Shaping an antibody against a Paenibacillus ubiquitin-like domain

The surface this antibody Fv came to cover includes a strand, a neighboring helix and the loops beside them. It belongs to a ubiquitin-like domain-containing protein from an unclassified Paenibacillus. All structures and outcomes here were computed, with no measurement of affinity behind them.

The target sequence: MQSAIITFIINSGQTETVQDLEISLGITLKQLLVLLQTAYLLPEQHQFKCEFSATGEEWNSLEDGEMLSNVIFGDGSLIRIILI

The starting antibody: VH: DVQLQESGPSLVKPSQTLSLTCSVTGDSDDNEILSWIRKFPGNRLEYMGYVNLNVLRFYNPSLKSRISITRDTSKNQYYLDLNSVTTEDTATYYCANLGLEYWGQGTLVTVSA VL: DIVLTQSPATLSVTPGNSVSLSCRASQSVDSLLHWYQQKSHESPRLLIKYASQSVSGIPSRFSGSGSGTDFTLSINSVETEDFGMYFCQQSATVNRTFGGGTKLEIK

This is the structural model for those sequences.
């Protein structure tokens, strides 16, 4: 199973945290969000807007059912999670 | 109902590798994701890291490349290896689920010549 | 790393009285701050999650408040089984950190 080091940007509206985490690419965004909540890295929040970027310059929406391996092909990609 | 149990040696000599096992029993769910935490003499707690089934991995930078956390899915066991120990690694070692909601009872490991 | 500073280091109280324990973070952790109790010879026990949310099986005399950098654990009418160590823990970063603890002891 392929993994990559991804930069996570978590934005709560008042604060922003930026952290690298090694994750499996063989999971969906929904599965990833559940794991982050289970780890208490995300609050028990009702909605998240998620985006991905290969370089940090162009951002695209990332949907719950999207398999991470479809959009991420190696280390250095970024996922931005915005609490709404 | 999930139960966590640490096991391994209680005494390790300096420069050796400390190896501990966490056994998970009871109702299975996604809490098979385990963390390791240690408590030093003087009540200081340190988060060591976790691994989840090739999904998420984190190691505390203070442990550098000395730490390895692995899993044997056929035995529902997780392993902690800490290389090149010194007396400063003397602590009570706990396993816990990823959210730190359920903890094992802890095992005291003393590093002494 | 995010440093959590707990005060006071030791709090002496007569059972029946109420107390408040402080945890201050070196930078904002939003609501990602959790409280644990550890009695002698026991493992830590989660008391409060996400700064103020109750945990199943924890007596209602325990409550939490705060957000950002300043957090409080309150214990209404302390009981003899409440004496022990109390730790705060932040999960805003993957390298989770704990406070140094407050010892709650009988006066």
């Amino acid at each position: 199973m392929q993994s990559a080091i991804i930069t996570f940007i978590i934005n709560s509206g008042q604060t922003e945290t930026v952290q690298d985490l090694e994750i499996s690419l063989g999971i969906t965004l929904k599965q990833l969000l559940v794991l982050l909540q289970t780890a208490y890295l995300l609050p028990e929040q009702h909605q998240f807007k998620c985006e991905f970027s290969a370089t940090g310059e162009e951002w695209n929406s990332l949907e719950d059912g999207e398999m991470l391996s479809n959009v991420i092909f190696g280390d250095g990609s970024l996922i931005r999670i915005i609490l709404i | 109902d999930v139960q966590l149990q640490e096991s391994g040696p209680s005494l390790v000599k300096p420069s050796q590798t400390l190896s501990l096992t966490c056994s998970v029993t009871g109702d299975s769910d996604d809490n098979e994701i385990l963390s390791w935490i240690r408590k030093f003499p003087g009540n200081r707690l340190e988060y060591m890291g976790y691994v989840n089934l090739n999904v998420l991995r984190f190691y505390n930078p203070s442990l550098k490349s000395r730490i390895s956390i692995t899993r044997d899915t056929s035995k529902n066991q997780y392993y902690l290896d800490l290389n090149s120990v010194t007396t400063e690694d003397t602590a009570t070692y706990y396993c816990a689920n990823l959210g730190l909601e359920y903890w094992g009872q802890g095992t005291l490991v003393t590093v002494s010549a | 790393d995010i440093v959590l500073t707990q005060s006071p280091a030791t709090l002496s109280v007569t059972p029946g009285n109420s107390v408040s324990l402080s945890c201050r973070a070196s930078q904002s952790v939003d609501s990602l701050l959790h409280w644990y109790q550890q009695k002698s010879h026991e493992s830590p026990r989660l008391l409060i999650k996400y700064a103020s949310q109750s945990v199943s099986g924890i007596p209602s005399r325990f409550s939490g408040s705060g957000s950002g950098t300043d957090f409080t654990l309150s214990i209404n009418s302390v009981e003899t089984e409440d004496f022990g160590m109390y730790f705060c823990q932040q999960s805003a970063t993957v390298n989770r950190t704990f406070g140094g603890g407050t010892k709650l002891e009988i006066k």

Residues are numbered sequentially along each chain, not by an antibody scheme. Each design was made from, and compared with, the best one so far, called the parent.

The first mutation was heavy-chain N52L, in CDR-H2. The starting antibody had no reliable pose, so the asparagine's contacts were unknown. The change was predicted to be helpful, and this design became the parent. The leucine lay against L35 and T38 on the target helix, whose nonpolar atoms probably suited it better than a polar amide.

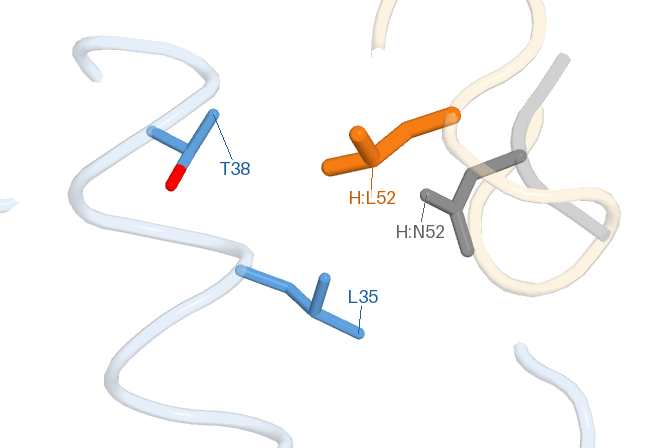
Heavy-chain N52L beside target L35 and T38, with the old side chain in gray, the new one in orange and target residues in blue. The close-ups each come from a single predicted structure, whose polar contacts are dashed; a bond that most other predictions lack is treated as absent in the text.

Heavy-chain R57I replaced an arginine that rested on target E22 and shared a backbone-to-backbone hydrogen bond with it. The model judged this design less likely to bind, and it was dropped. Its pose was uncertain. Losing a positive charge beside the glutamate may have mattered, though no salt bridge had been seen.

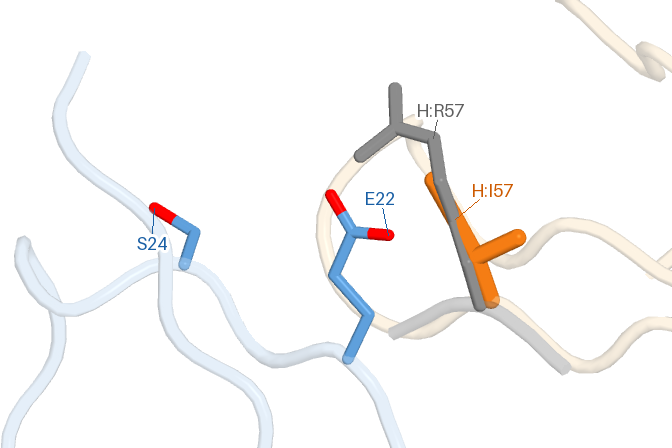
Heavy-chain R57I with target E22 and S24.

Next came heavy-chain Y50H+L52V+L56I+L98I. Y50 had grazed target L21, A39 and L41, while L52 touched L35 and T38, L56 touched L21 and I23, and L98 touched A39 and Y40. The set was predicted to be harmful and was discarded. No clear pose emerged. Valine and isoleucine branch closer to the backbone than leucine and may have fitted poorly, but no single mutation could be blamed.

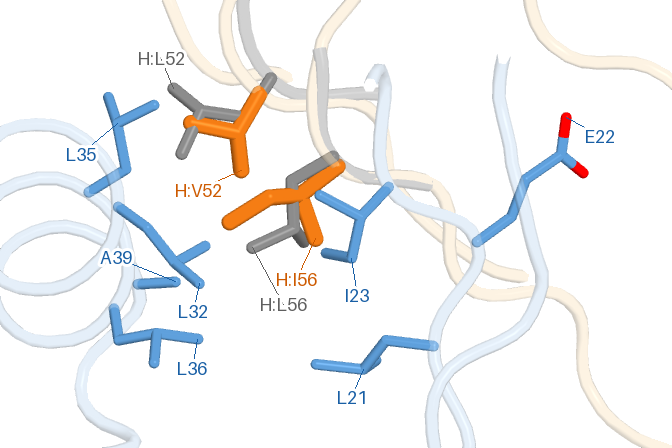
Heavy-chain L56I and L52V among target L21, E22, I23, L35 and L36.

Heavy-chain N54R altered a CDR-H2 residue that only brushed target S24. Binding became less likely, by the model, so the asparagine stayed. The design could not be placed reliably, and so faint a contact did not explain the loss.

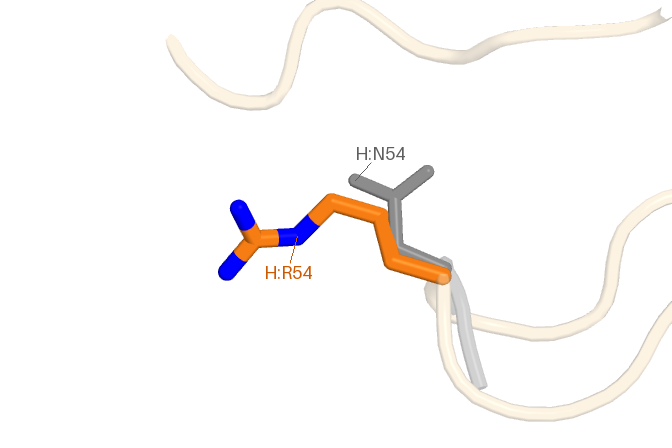
Heavy-chain N54R, with no target residue near enough to draw.

In heavy-chain L56E+R57L, the outgoing leucine had lain on target L21 and I23, and the arginine had paired with E22. This was predicted to be very harmful, and the parent stood. There was no trustworthy pose, but burying a glutamate among nonpolar side chains would be costly, and removing the arginine may have added to the damage.

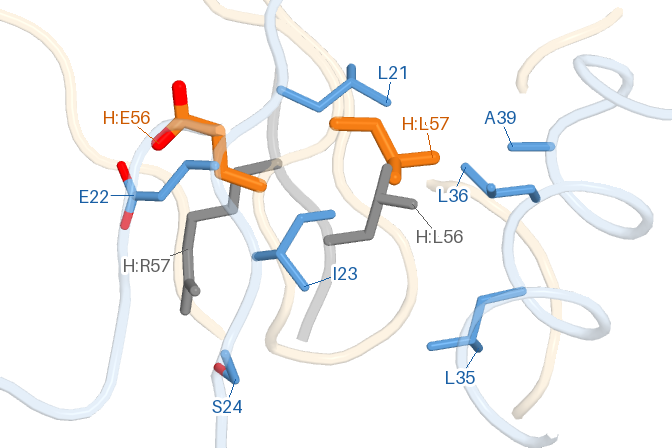
Heavy-chain L56E+R57L laid onto the parent's pose, near target L21, E22 and I23.

Heavy-chain V55L+G99K changed both CDR-H2 and CDR-H3. V55 had touched target I27 and L35 and hydrogen-bonded to S24, backbone to backbone, while G99 had no lasting contact. By the model, this design was far more likely to bind, and it became the parent. Heavy-chain L55 kept those interactions and also packed against S24, and K99 reached target Y40, although light-chain V94 lost touch with target L41. A longer nonpolar side chain and a lysine stem against an aromatic ring could both have improved packing, and their shares were not separated.

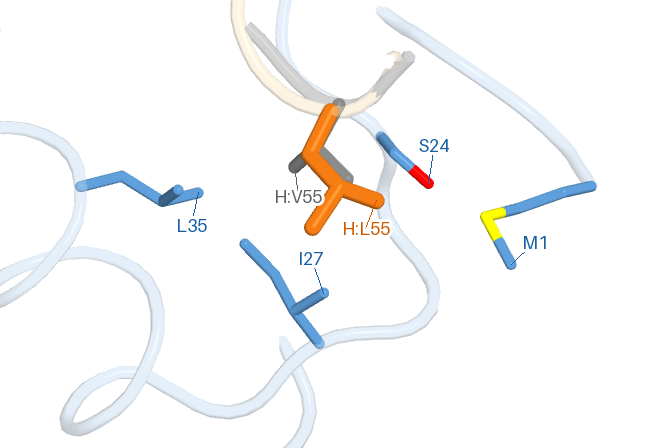
Heavy-chain V55L with target M1, S24, I27 and L35.

The following design combined heavy-chain E32L+R57I with light-chain L32N+N95L. Of the old residues, only R57 had steadily engaged the target, at E22. The combination was predicted to be helpful, and all four mutations were carried forward. Heavy-chain I57 preserved the backbone bond and the packing on E22, while the other three still made no stable contact. The contacts did not explain the gain. Since R57I alone had hurt an earlier parent, its effect may have depended on its surroundings, or the other mutations may have outweighed it.

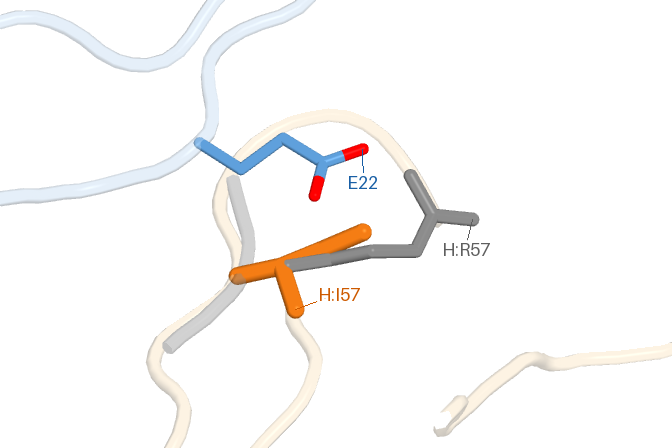
Heavy-chain R57I beside target E22.

Light-chain S52T added a methyl group to a CDR-L2 residue with no regular partner on the target. It was predicted to be harmless but no real help, and was not kept. The threonine stayed clear of the target too, which probably explained the unchanged result.

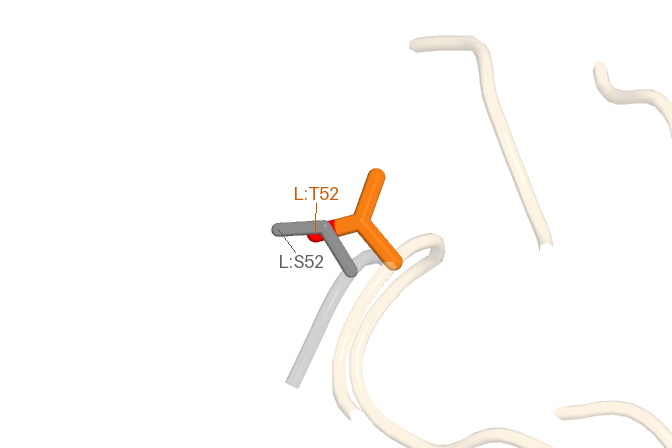
Light-chain S52T, with no target residue within drawing range.

Heavy-chain L56F+I57T+F58I+K99Q changed four interface residues. In the current parent, L56 nestled among target L21, I23, L35 and L36, I57 paired with E22, F58 lay on L21 and K99 on Y40. The model made this design much less likely to bind, and it was set aside. Its pose was unresolved. A ring at 56 may have crowded the gap between strand and helix, though the other mutations could also have weakened packing.

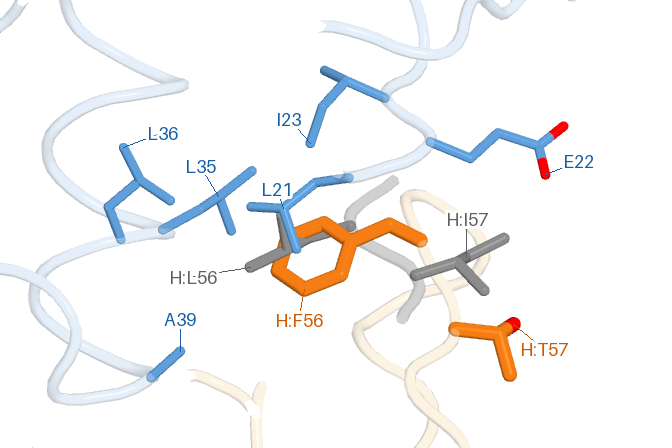
Heavy-chain L56F and I57T with target L21, E22, I23, L35 and L36.

Heavy-chain L52M+L56F replaced the leucine on target L35 and T38 along with the one between strand and helix. Great harm was predicted, and both leucines were retained. No dependable pose remained. Both replacements were hydrophobic, which suggested that shape mattered here as well as oiliness.

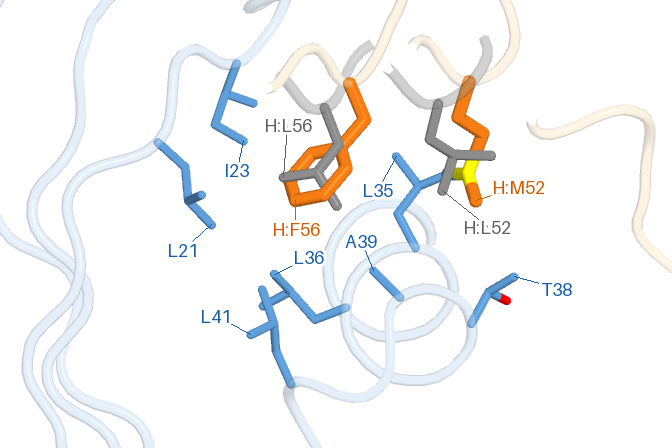
Heavy-chain L56F+L52M near target L21, I23, L35, L36 and T38.

With heavy-chain L55Y+F58N, the residues changed were a leucine touching target S24, I27 and L35 and a phenylalanine covering L21. The result was far less likely to bind, by the model, and went no further. Its placement was uncertain. Tyrosine may have been too bulky for a spot that accepted valine and leucine, and asparagine would have been a poor cover for target L21.

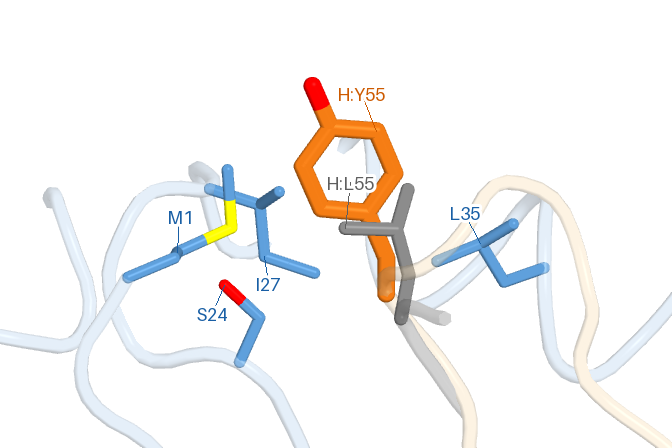
Heavy-chain L55Y with target M1, S24, I27 and L35.

Heavy-chain L53M swapped a CDR-H2 residue that just skimmed target L35. The model saw it as essentially neutral, leaving the parent in place. Methionine made the same glancing contact, so this position probably contributed little with either side chain.

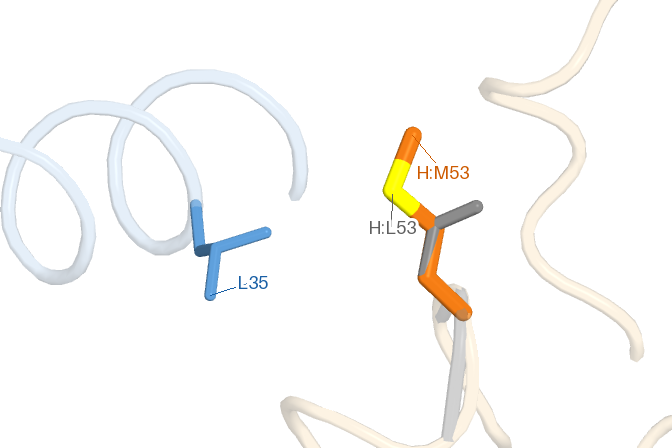
Heavy-chain L53M beside target L35.

Then came heavy-chain N31D+L52I+I57V+Y59F. N31 had rested on target T38, L52 on L35 and T38, and I57 on E22, which Y59 also lightly touched. These mutations were together predicted to be very harmful and were rejected. This time a pose survived. Heavy-chain D31 and F59 had no steady contacts, I52 traded target T38 for A39, and V57 kept its backbone bond but lost its packing. Heavy-chain I33 also let go of target A39. Light-chain V94 gained a hydrogen bond from its backbone to target Q19 and a contact with L21, apparently too little to offset the looser hold around T38 and E22.

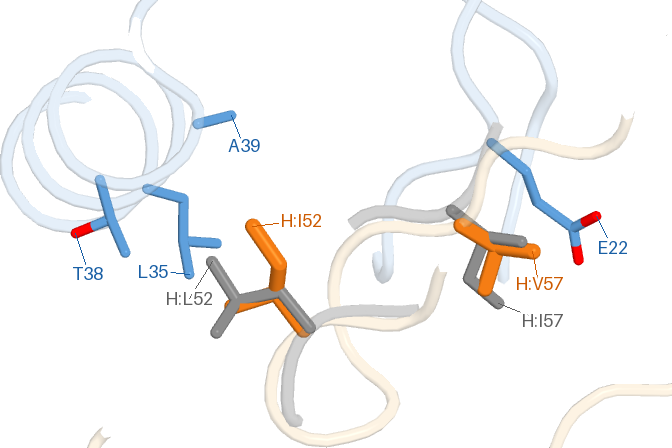
Heavy-chain L52I and I57V with target E22, L35, T38 and A39.

Heavy-chain L56Y+F58L moved the aromatic ring between two positions that both touched target L21, with L56 also reaching I23, L35 and L36. Predicted binding became much less likely, so the parent was unchanged. Without a credible pose the cause was unclear, but tyrosine may have overfilled one site while leucine covered less of the other.

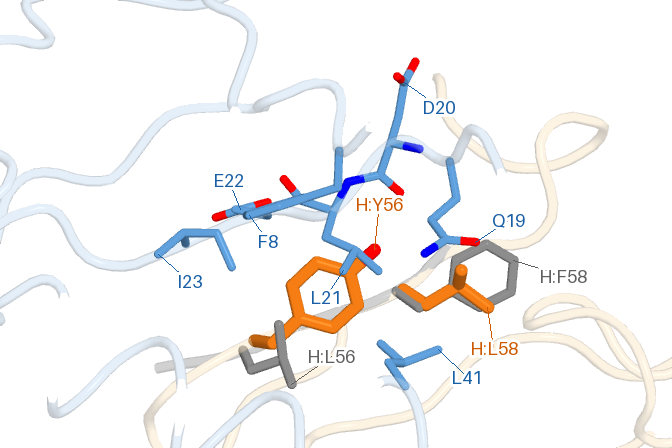
Heavy-chain L56Y+F58L laid onto the parent's pose, near target Q19, L21, I23 and L41.

Heavy-chain Y50D+L53M+L56P was joined by light-chain V94L. Y50 had lightly met target L21, A39 and L41, and L53 had skimmed L35. L56 had sat between strand and helix, and V94 against target Q19. The prediction was strongly harmful, and none was adopted. The model settled on no pose. L53M had been harmless alone, so likelier causes were an aspartate beside nonpolar residues or a proline distorting CDR-H2, though V94L was not cleared.

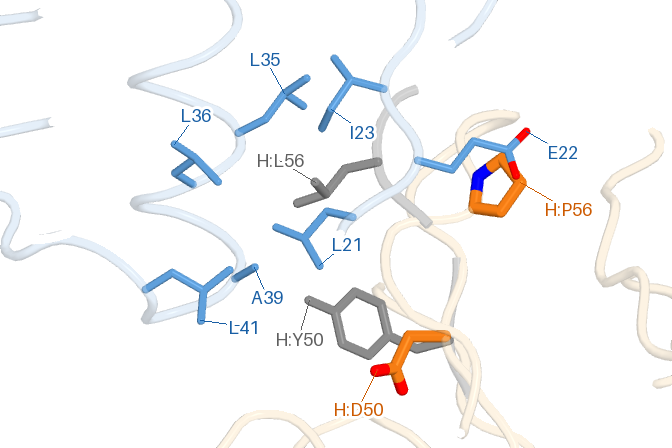
Heavy-chain L56P and Y50D laid onto the parent's pose, near target L21, I23, L35, A39 and L41.

Light-chain A92K put a long, charged side chain in place of a CDR-L3 alanine that had no consistent target contact. The model found this design more likely to bind, and it became the parent. The lysine made no consistent contact either, leaving the gain unexplained by the interface.

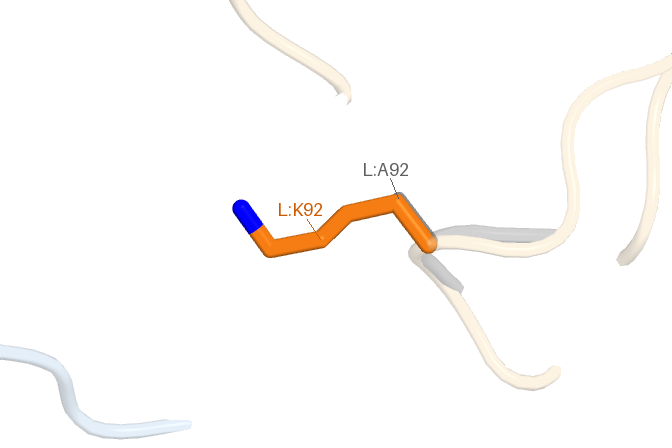
Light-chain A92K, with no target residue close enough to show.

That design was the best overall, carrying heavy-chain E32L+N52L+V55L+R57I+G99K and light-chain L32N+A92K+N95L. By the model, it was far more likely to bind than the starting antibody, and its interface was confidently predicted.

Its sequence: VH: DVQLQESGPSLVKPSQTLSLTCSVTGDSDDNLILSWIRKFPGNRLEYMGYVLLNLLIFYNPSLKSRISITRDTSKNQYYLDLNSVTTEDTATYYCANLKLEYWGQGTLVTVSA VL: DIVLTQSPATLSVTPGNSVSLSCRASQSVDSNLHWYQQKSHESPRLLIKYASQSVSGIPSRFSGSGSGTDFTLSINSVETEDFGMYFCQQSKTVLRTFGGGTKLEIK

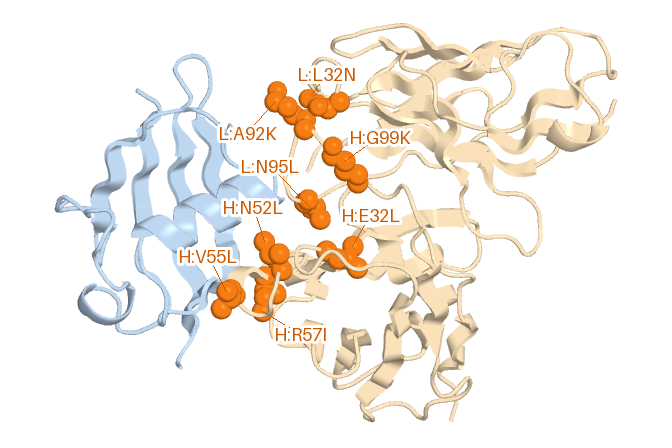
The final complex, with the target in pale blue, the antibody in pale orange and side chains that differ from the start as orange spheres.

The predictions favored a binder that covers this target's nonpolar strand and helix residues, mainly with CDR-H2. That meant leucine at heavy-chain 52 on target L35 and T38, at 55 on S24, I27 and L35, and at 56 among L21, I23, L35 and L36, with phenylalanine at 58 over L21. Heavy-chain 55 and 57 also bonded to the backbones of target S24 and E22, and 57 could do so while packing as either arginine or isoleucine. Around this core, heavy-chain N31 and I33 held target T38, I33 and L98 met A39, L98 and K99 lay on Y40, and light-chain V94 touched Q19.

The predictions disfavored designs with rings at heavy-chain 55 or 56, charge or proline at 56, smaller residues at 58, or even close relatives of leucine at 52 and 56. Those mutations always came in groups, so they are cautions rather than isolated effects. On this surface, the model preferred well-fitted aliphatic side chains and intact backbone pairing to added bulk.